Scientist: The target is the hypervirulence associated protein TUDOR domain-containing protein, from bacteria.
Target sequence: MGWSGLMKSPKRGDTVQWDTSQGTTTGKVERKLTTPAKIKGHAVAASKDNPEYLVLSDKTGAHAAHKAEALTKTRGK
Starting binder: MRKDLKRLLRLLKKLKNGDKSAVKEVRRLRRKMKANRREVMRAMQRKAPNIDDDDVDYFLDDLENVSSNGKVSMTYVEIGISFLKLVL

The predicted pose of the binder on its target:
């Protein structure tokens, strides 16, 4: 279940937060994923009906993929 | 145009294996494909009929992001490889 119909979809450049095993981190949305991908050895089963979002951590510079409901948009400039 | 897409897959695999010399040809092919966008989309649709304009835009942007500041992004290399395997 994505943001469709309830909230704005994450967009490239949005500042967001998400949870990691090391705590909550902040970063930016780089790209919507709508086709299957492999990211750092992990399969990401994205589709147009079930998209995921590529994010880049401000703290580590590492990429991850998350569904919209796992991301919280934060205020940023 | 499918021949260029197959060549691009081979180049991305070279980047994944550490052969950074492939960056220049990836950039050349991206420019060619951007200039021939409609033919690119048609070639992709032969295997994957549901490919649309947004998919082509994402693909071209991914290729742009494969290299930046003298560094290769393995994230965008792998995204590109995954996508090409769907359309070839």
The structures and the verdicts on each design here are all computed; no binding has been measured. The first design puts tyrosine in place of Phe59, serine in place of Asp62 and histidine in place of Asn65, all in the binder's helix 4. How does it fare?

Colleague: It is predicted to be strongly damaging, so the start remains the running best. There, Asp62 forms a salt bridge with the target's Arg31, Asn65 only grazes the target's Arg12, and Phe59 has no steady contact. The new design has no reliable placement on the target. Serine carries no charge to pair with Arg31, which probably contributes.

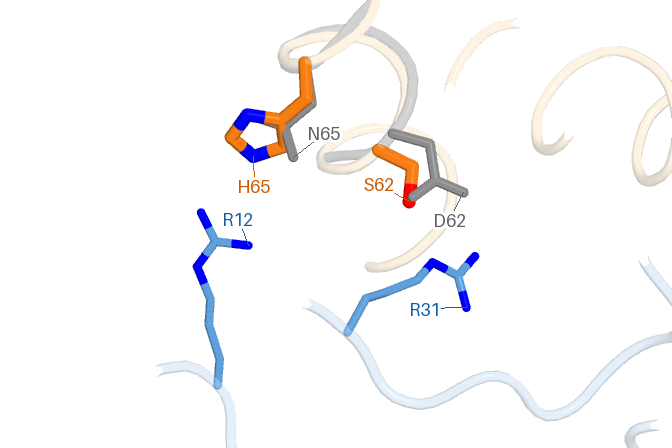
Histidine in place of Asn65 and serine in place of Asp62, laid onto the earlier pose near the target's Arg12 and Arg31; old side chains are gray, new ones orange and target residues blue. These views use one predicted model apiece and draw its polar contacts as dashes; a bond that most other predictions lack is treated as absent in the text.

Scientist: Next, methionine in place of Asp62, methionine in place of Thr75 and leucine in place of Ile79, the last two in helix 5?

Colleague: Strongly damaging, by prediction, and not carried forward. Before the change, Thr75 packs against the target's Leu54 and His63 and hydrogen-bonds to His63, while Ile79 packs on the target's Ile39. Asp62 again holds Arg31. Afterwards the binder's position is too uncertain to read any contacts. Methionine at 75 is bulkier and cannot keep threonine's hydrogen bond, a plausible part of the loss.

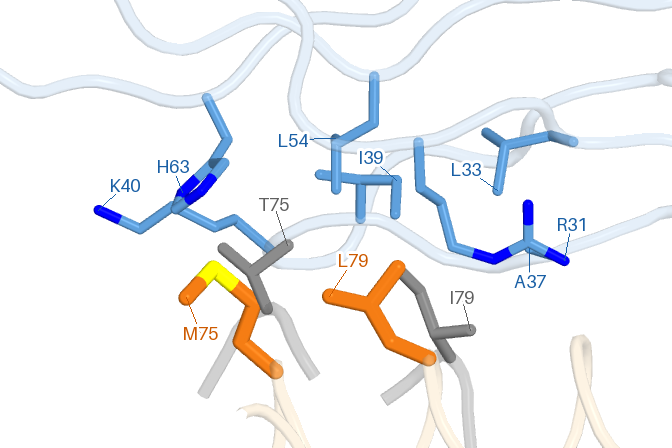
Leucine in place of Ile79 and methionine in place of Thr75, with the target's Arg31, Leu33, Ala37, Ile39, Lys40, Leu54 and His63.

Scientist: What about phenylalanine in place of Tyr58 with glutamine in place of Asp62, both in helix 4?

Colleague: This pair is also predicted to be strongly damaging, and the start still leads. Tyr58 packs on the target's Arg31, the same residue Asp62 pairs with. The modelled complex loses any dependable arrangement. Glutamine is polar but uncharged, so the missing salt bridge may matter; the two mutations are not separated.

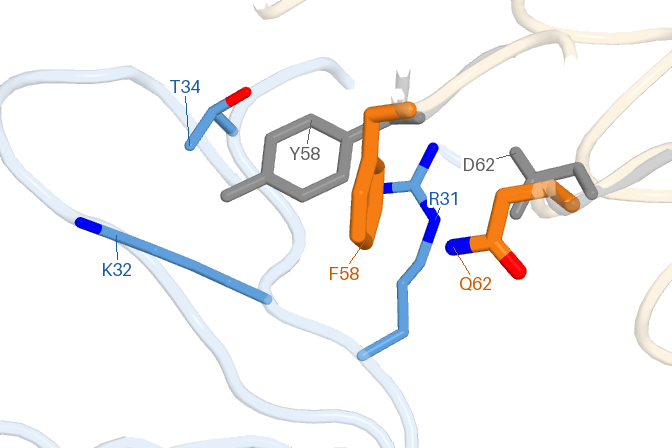
Phenylalanine in place of Tyr58 and glutamine in place of Asp62, laid onto the earlier pose with the target's Arg31, Lys32 and Thr34.

Scientist: Try alanine in place of Met44 in helix 3, glycine in place of Asn50 in a loop, and aspartate in place of Glu78 in helix 5.

Colleague: The trio is predicted to be advantageous, and all three mutations enter the running best. Glu78 merely brushes the target's 38–41 stretch; Asp78 packs on Ile39 and its side chain hydrogen-bonds to Lys40's backbone. The shorter acid probably fits better there. Elsewhere there are losses: Asn50's backbone hydrogen bond to the target's Lys48 fades to a light touch at Gly50, and the binder's Phe83 stops packing on Thr35. Position 44 has no steady contact either way.

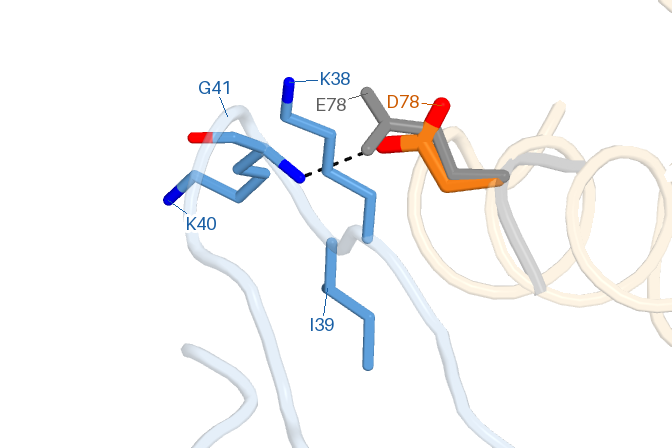
Aspartate in place of Glu78, with the target's Lys38, Ile39, Lys40 and Gly41.

Scientist: Now proline in place of Phe59 in helix 4, and glutamate in place of Asp78?

Colleague: Strongly damaging, according to the prediction; Phe59 and Asp78 stay. Glu78 loses the packing on Ile39 and the bond to Lys40's backbone, keeping only a faint touch on the target's Lys38. Position 59 grazes Arg31 before and after, though proline tends to disrupt helices, which may add to the harm. A new contact between the binder's Asp55 and the target's Thr35 does not rescue the design.

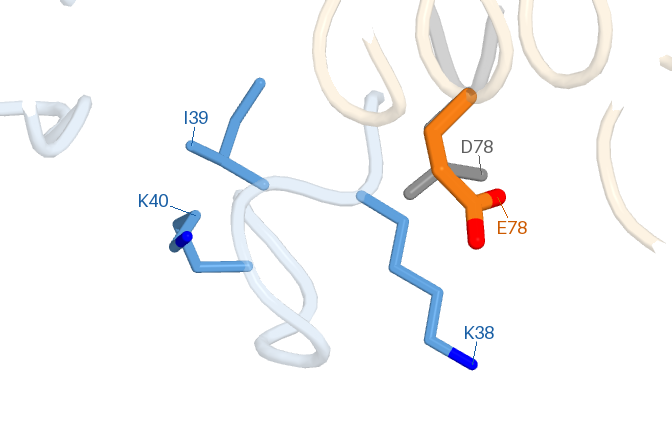
Glutamate in place of Asp78, with the target's Lys38, Ile39 and Lys40.

Scientist: And arginine in place of Lys14 in helix 1, alanine in place of Glu39 in helix 3, and alanine in place of Asp53 in helix 4?

Colleague: Those are predicted to be tolerated, with essentially no change, so they are not adopted. None of the three positions has a steady target contact before or after, which probably explains the indifference.

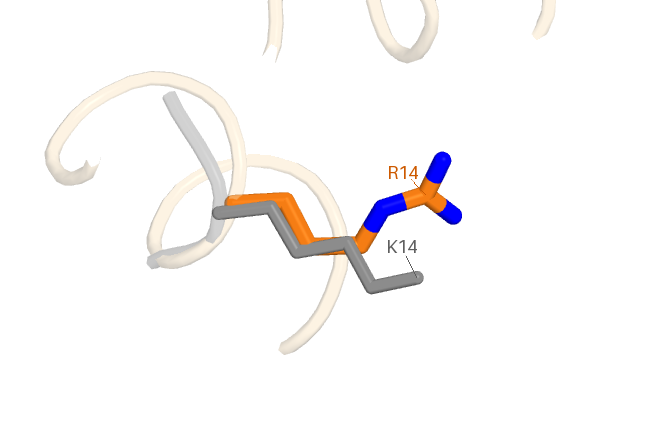
Arginine in place of Lys14, with no target residue close enough to be drawn.

Scientist: Consider valine in place of Ser67 and arginine in place of Ser68, both in a loop, plus glutamine in place of Met74 in helix 5.

Colleague: Together they are predicted to be advantageous, and the running best takes all three. Ser68 touches nothing steadily, whereas Arg68 forms a salt bridge with the target's Glu30; that pairing of opposite charges likely helps. Gln74 just reaches the target's Lys40, Val67 makes no steady contact, and the unchanged Thr75 now packs on Ile39 too.

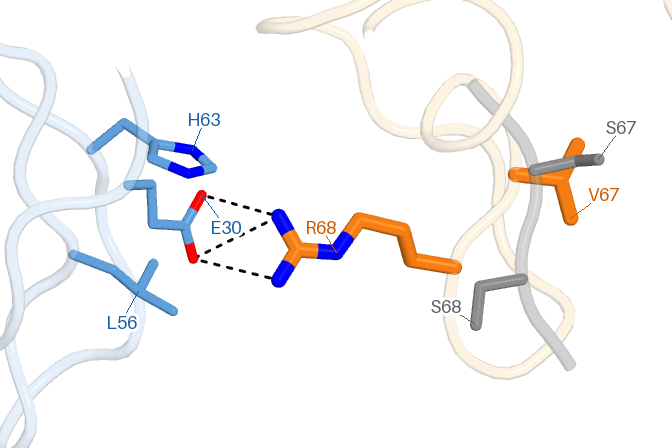
Arginine in place of Ser68 and valine in place of Ser67, with the target's Glu30, Leu56 and His63.

Scientist: How about proline in place of Asp52 in the loop, glutamate in place of Asp55 in helix 4, and serine in place of Asp78?

Colleague: The outcome is predicted to be strongly damaging, and none is kept. Asp52 and Asp55 both form salt bridges with the target's Lys48, and Asp55 also hydrogen-bonds to Thr34. Pro52 has no charge, and Glu55 turns to Arg31, Thr34 and Thr35, so Lys48 loses both acidic partners, a likely cost. Ser78 also gives up Asp78's contacts with Ile39 and Lys40.

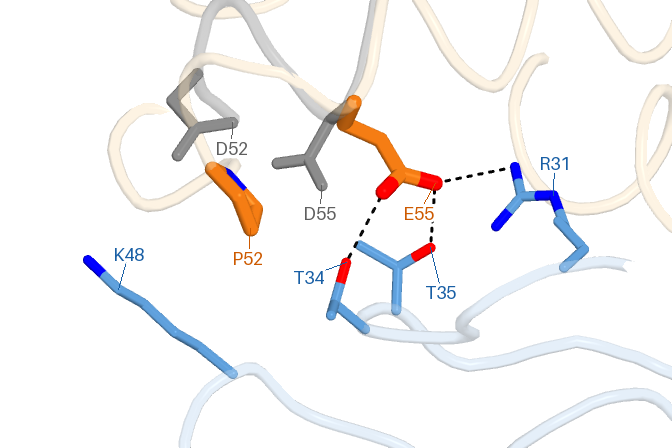
Glutamate in place of Asp55 and proline in place of Asp52, with the target's Arg31, Thr34, Thr35 and Lys48.

Scientist: Then histidine in place of Ser73 in a loop, lysine in place of Thr75, and tyrosine in place of Ser82, the latter two in helix 5?

Colleague: Strongly damaging again, in the prediction, leaving the running best unchanged. Ser82 packs on the target's Ala37 and its side chain hydrogen-bonds to Lys38's backbone. Thr75 covers Ile39, Leu54 and His63, and Ser73 brushes His63. With the substitutions, no trustworthy docking emerges. Tyrosine is far larger than serine and may crowd the surface around Ala37, but the three effects cannot be told apart.

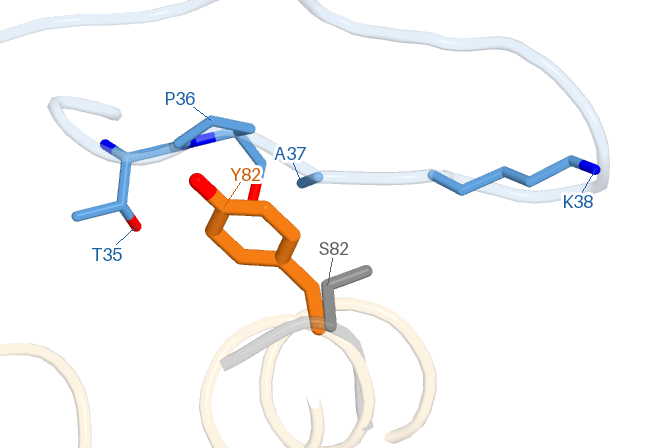
Tyrosine in place of Ser82, laid onto the earlier pose with the target's Thr35, Pro36, Ala37 and Lys38.

Scientist: What do methionine in place of Tyr58, lysine in place of Arg68 and serine in place of Asp78 do?

Colleague: They are predicted to be damaging, plainly though not as severely as the last set, and are dropped. Met58 still packs on Arg31. Lys68 keeps the positive charge but not the salt bridge with Glu30, and Ser78 exchanges its contacts with Ile39 and Lys40 for a hydrogen bond to Lys38's backbone. Losing those contacts probably outweighs the gains: Gly50's backbone bond to Lys48 and Asp62's packing on Arg31.

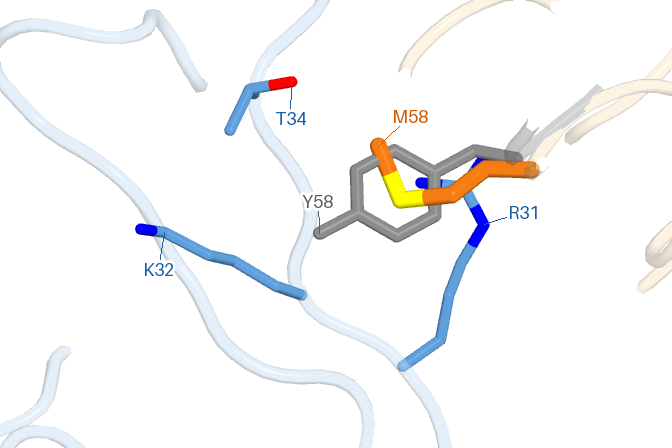
Methionine in place of Tyr58, with the target's Arg31, Lys32 and Thr34.

Scientist: Next, glutamate in place of Asp54 and serine in place of Tyr58, both in helix 4.

Colleague: This pair is predicted to be advantageous, and both mutations join the running best. Yet Ser58 only skims Arg31, where Tyr58 packed on it, and position 54 has no steady contact in either design. The contacts do not explain the gain.

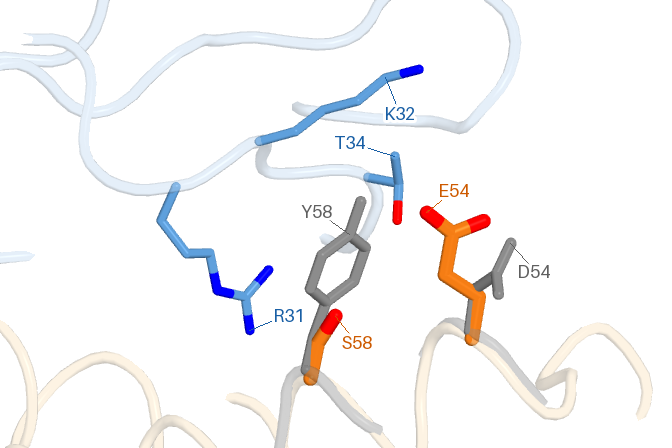
Serine in place of Tyr58 and glutamate in place of Asp54, with the target's Arg31, Lys32 and Thr34.

Scientist: Leucine in place of Met41 in helix 3, with valine in place of Ile51 in a loop?

Colleague: Predicted to be tolerated: the result is level with the running best, which stays as it is. Ile51 barely meets the target's Thr35, and Val51 loses even that. Position 41 is away from the target throughout. So little contact was at stake that a neutral result seems reasonable.

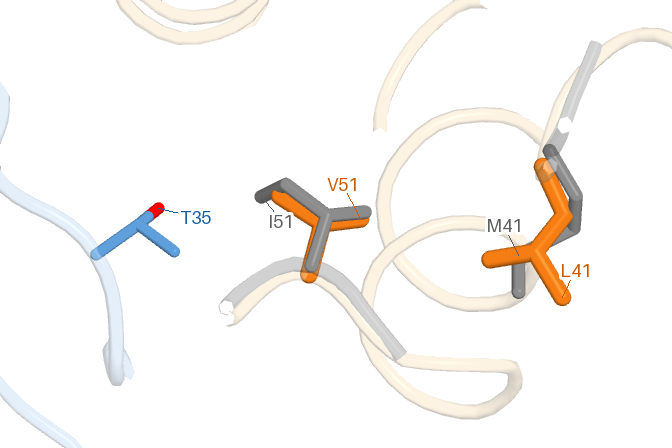
Valine in place of Ile51 and leucine in place of Met41, with the target's Thr35.

Scientist: Suppose alanine replaces Leu8 in helix 1, valine replaces Ile51, and tyrosine replaces Ser58.

Colleague: That design is predicted to be damaging, a plain loss, and Ser58 remains. Tyr58 regains its packing on Arg31, but this does not lift the design. Val51 was tolerated just before, so suspicion falls on the other two, which are not separated. Position 8 has no steady target contact; shortening leucine there might instead weaken the binder's own packing.

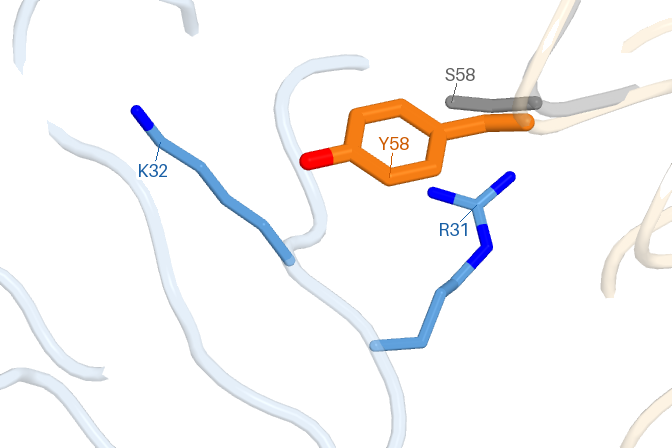
Tyrosine in place of Ser58, with the target's Arg31 and Lys32.

Scientist: What follows from alanine in place of Gly50, glutamine in place of Ile79 and valine in place of Ser82?

Colleague: A strongly damaging result is predicted, and all three are set aside. Gln79 trades packing on Ile39 for a hydrogen bond to Lys38's backbone. Val82 packs on Pro36 but loses Ala37 and the bond to Lys38's backbone. Thr75 and Asp78 also let go of Ile39, and Asp78 of Lys40. Polar glutamine is probably a poor match for greasy Ile39. Ala50 loses Gly50's light touch on Lys48.

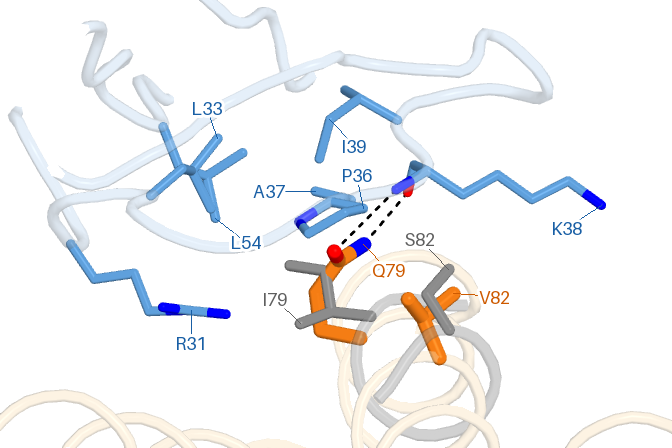
Glutamine in place of Ile79 and valine in place of Ser82, with the target's Arg31, Leu33, Pro36, Ala37, Lys38, Ile39 and Leu54.

Scientist: And leucine in place of Asp4 in helix 1, alanine in place of Val40 in helix 3, and valine in place of Ile51?

Colleague: The set is predicted to be tolerated, with no real shift and nothing carried forward. Positions 4 and 40 stay clear of the target, and Val51 again gives up only a faint touch on Thr35. These sites probably matter little to the interface.

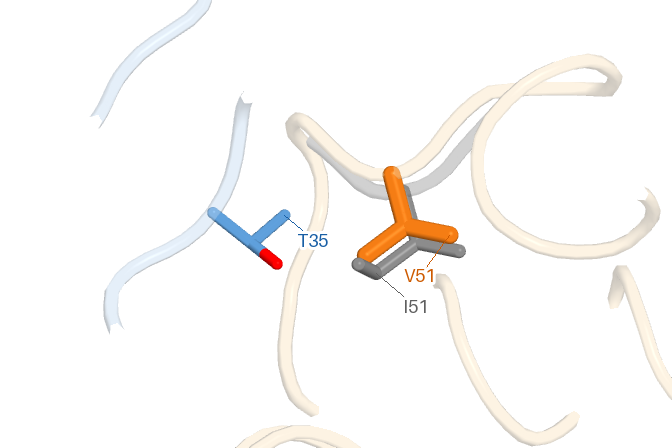
Valine in place of Ile51, with the target's Thr35.

Scientist: Phenylalanine in place of Gly50, with glutamate in place of Asp62?

Colleague: Strongly damaging, the prediction says, so Gly50 and Asp62 stay. Surprisingly, Glu62 keeps the salt bridge with Arg31, adds one with Arg12 and packs on Arg31. Phe50 only grazes Thr35 and Lys48. Leu86 gains packing on Pro36, while Thr75 loses Ile39. That one loss hardly accounts for so large a drop, so the contacts leave it unexplained.

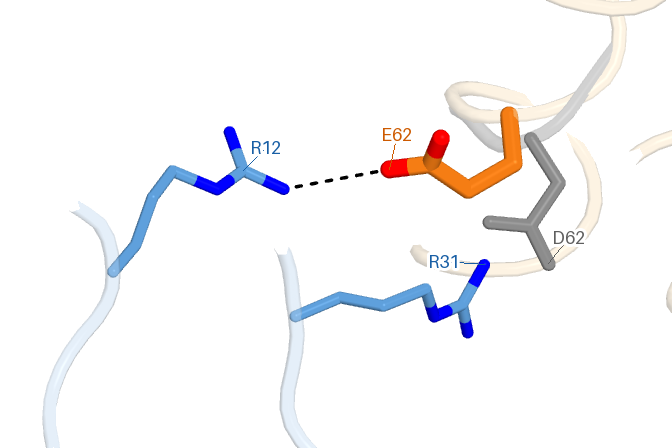
Glutamate in place of Asp62, with the target's Arg12 and Arg31.

Scientist: Finally, leucine in place of Gly50, serine in place of Asp78 and tyrosine in place of Ile79?

Colleague: It is predicted to be strongly damaging, and the running best stands. Asp78 and Ile79 both pack on Ile39 there, and Asp78 also holds Lys40's backbone. The altered binder no longer settles into a credible pose. Tyrosine's larger, aromatic side chain may not fit where isoleucine sits, though the mutations are not tested separately.

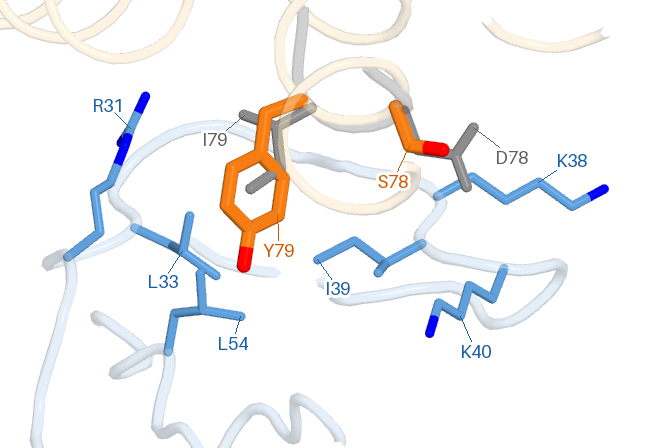
Tyrosine in place of Ile79 and serine in place of Asp78, laid onto the earlier pose with the target's Arg31, Leu33, Lys38, Ile39, Lys40 and Leu54.

Scientist: Which design ends up best?

Colleague: The one carrying Ala44, Gly50, Glu54, Ser58, Val67, Arg68, Gln74 and Asp78. It is predicted to be far better than the start, though whether it really binds is unknown.
Final binder: MRKDLKRLLRLLKKLKNGDKSAVKEVRRLRRKMKANRREVMRAAQRKAPGIDDEDVDSFLDDLENVVRNGKVSQTYVDIGISFLKLVL

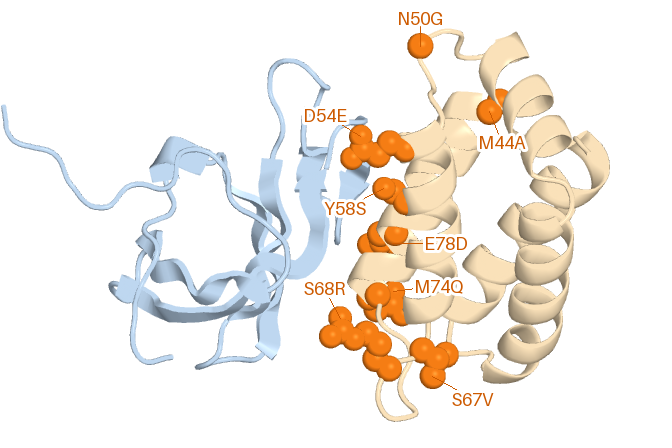
The whole final complex, with the target pale blue, the binder pale orange and the side chains that differ from the start shown as orange spheres.

Scientist: So what does this target want from a binder?

Colleague: The predictions favor charge pairing around a small greasy patch. Acids at 52 and 55 face the target's Lys48, Asp62 faces Arg31, and Arg68 faces Glu30. Charge alone is not enough: glutamate at 55 or 62 and lysine at 68 all appear in losing designs.

In helix 5, keep Thr75 and Ile79 against Ile39, with Thr75 also reaching Leu54 and His63. Keep Asp78 for Ile39 and Lys40's backbone, and small, polar Ser82 beside Ala37 and Lys38. Every replacement tried at 75, 79 and 82, and every departure from Asp78 once it is in place, falls in a losing design. Tyr76, which contacts Glu30, Leu54 and His63, is never varied, so its importance is untested.

Avoid bulk at 82, and be wary of side chains larger than glycine at 50 and of proline within helix 4. Position 58 does not need an aromatic packed on Arg31; serine there belongs to the best design. Val51 is safe in two designs, and several positions away from the target also accept change. Most mutations were tested in groups, so these are leanings, not proof about single residues.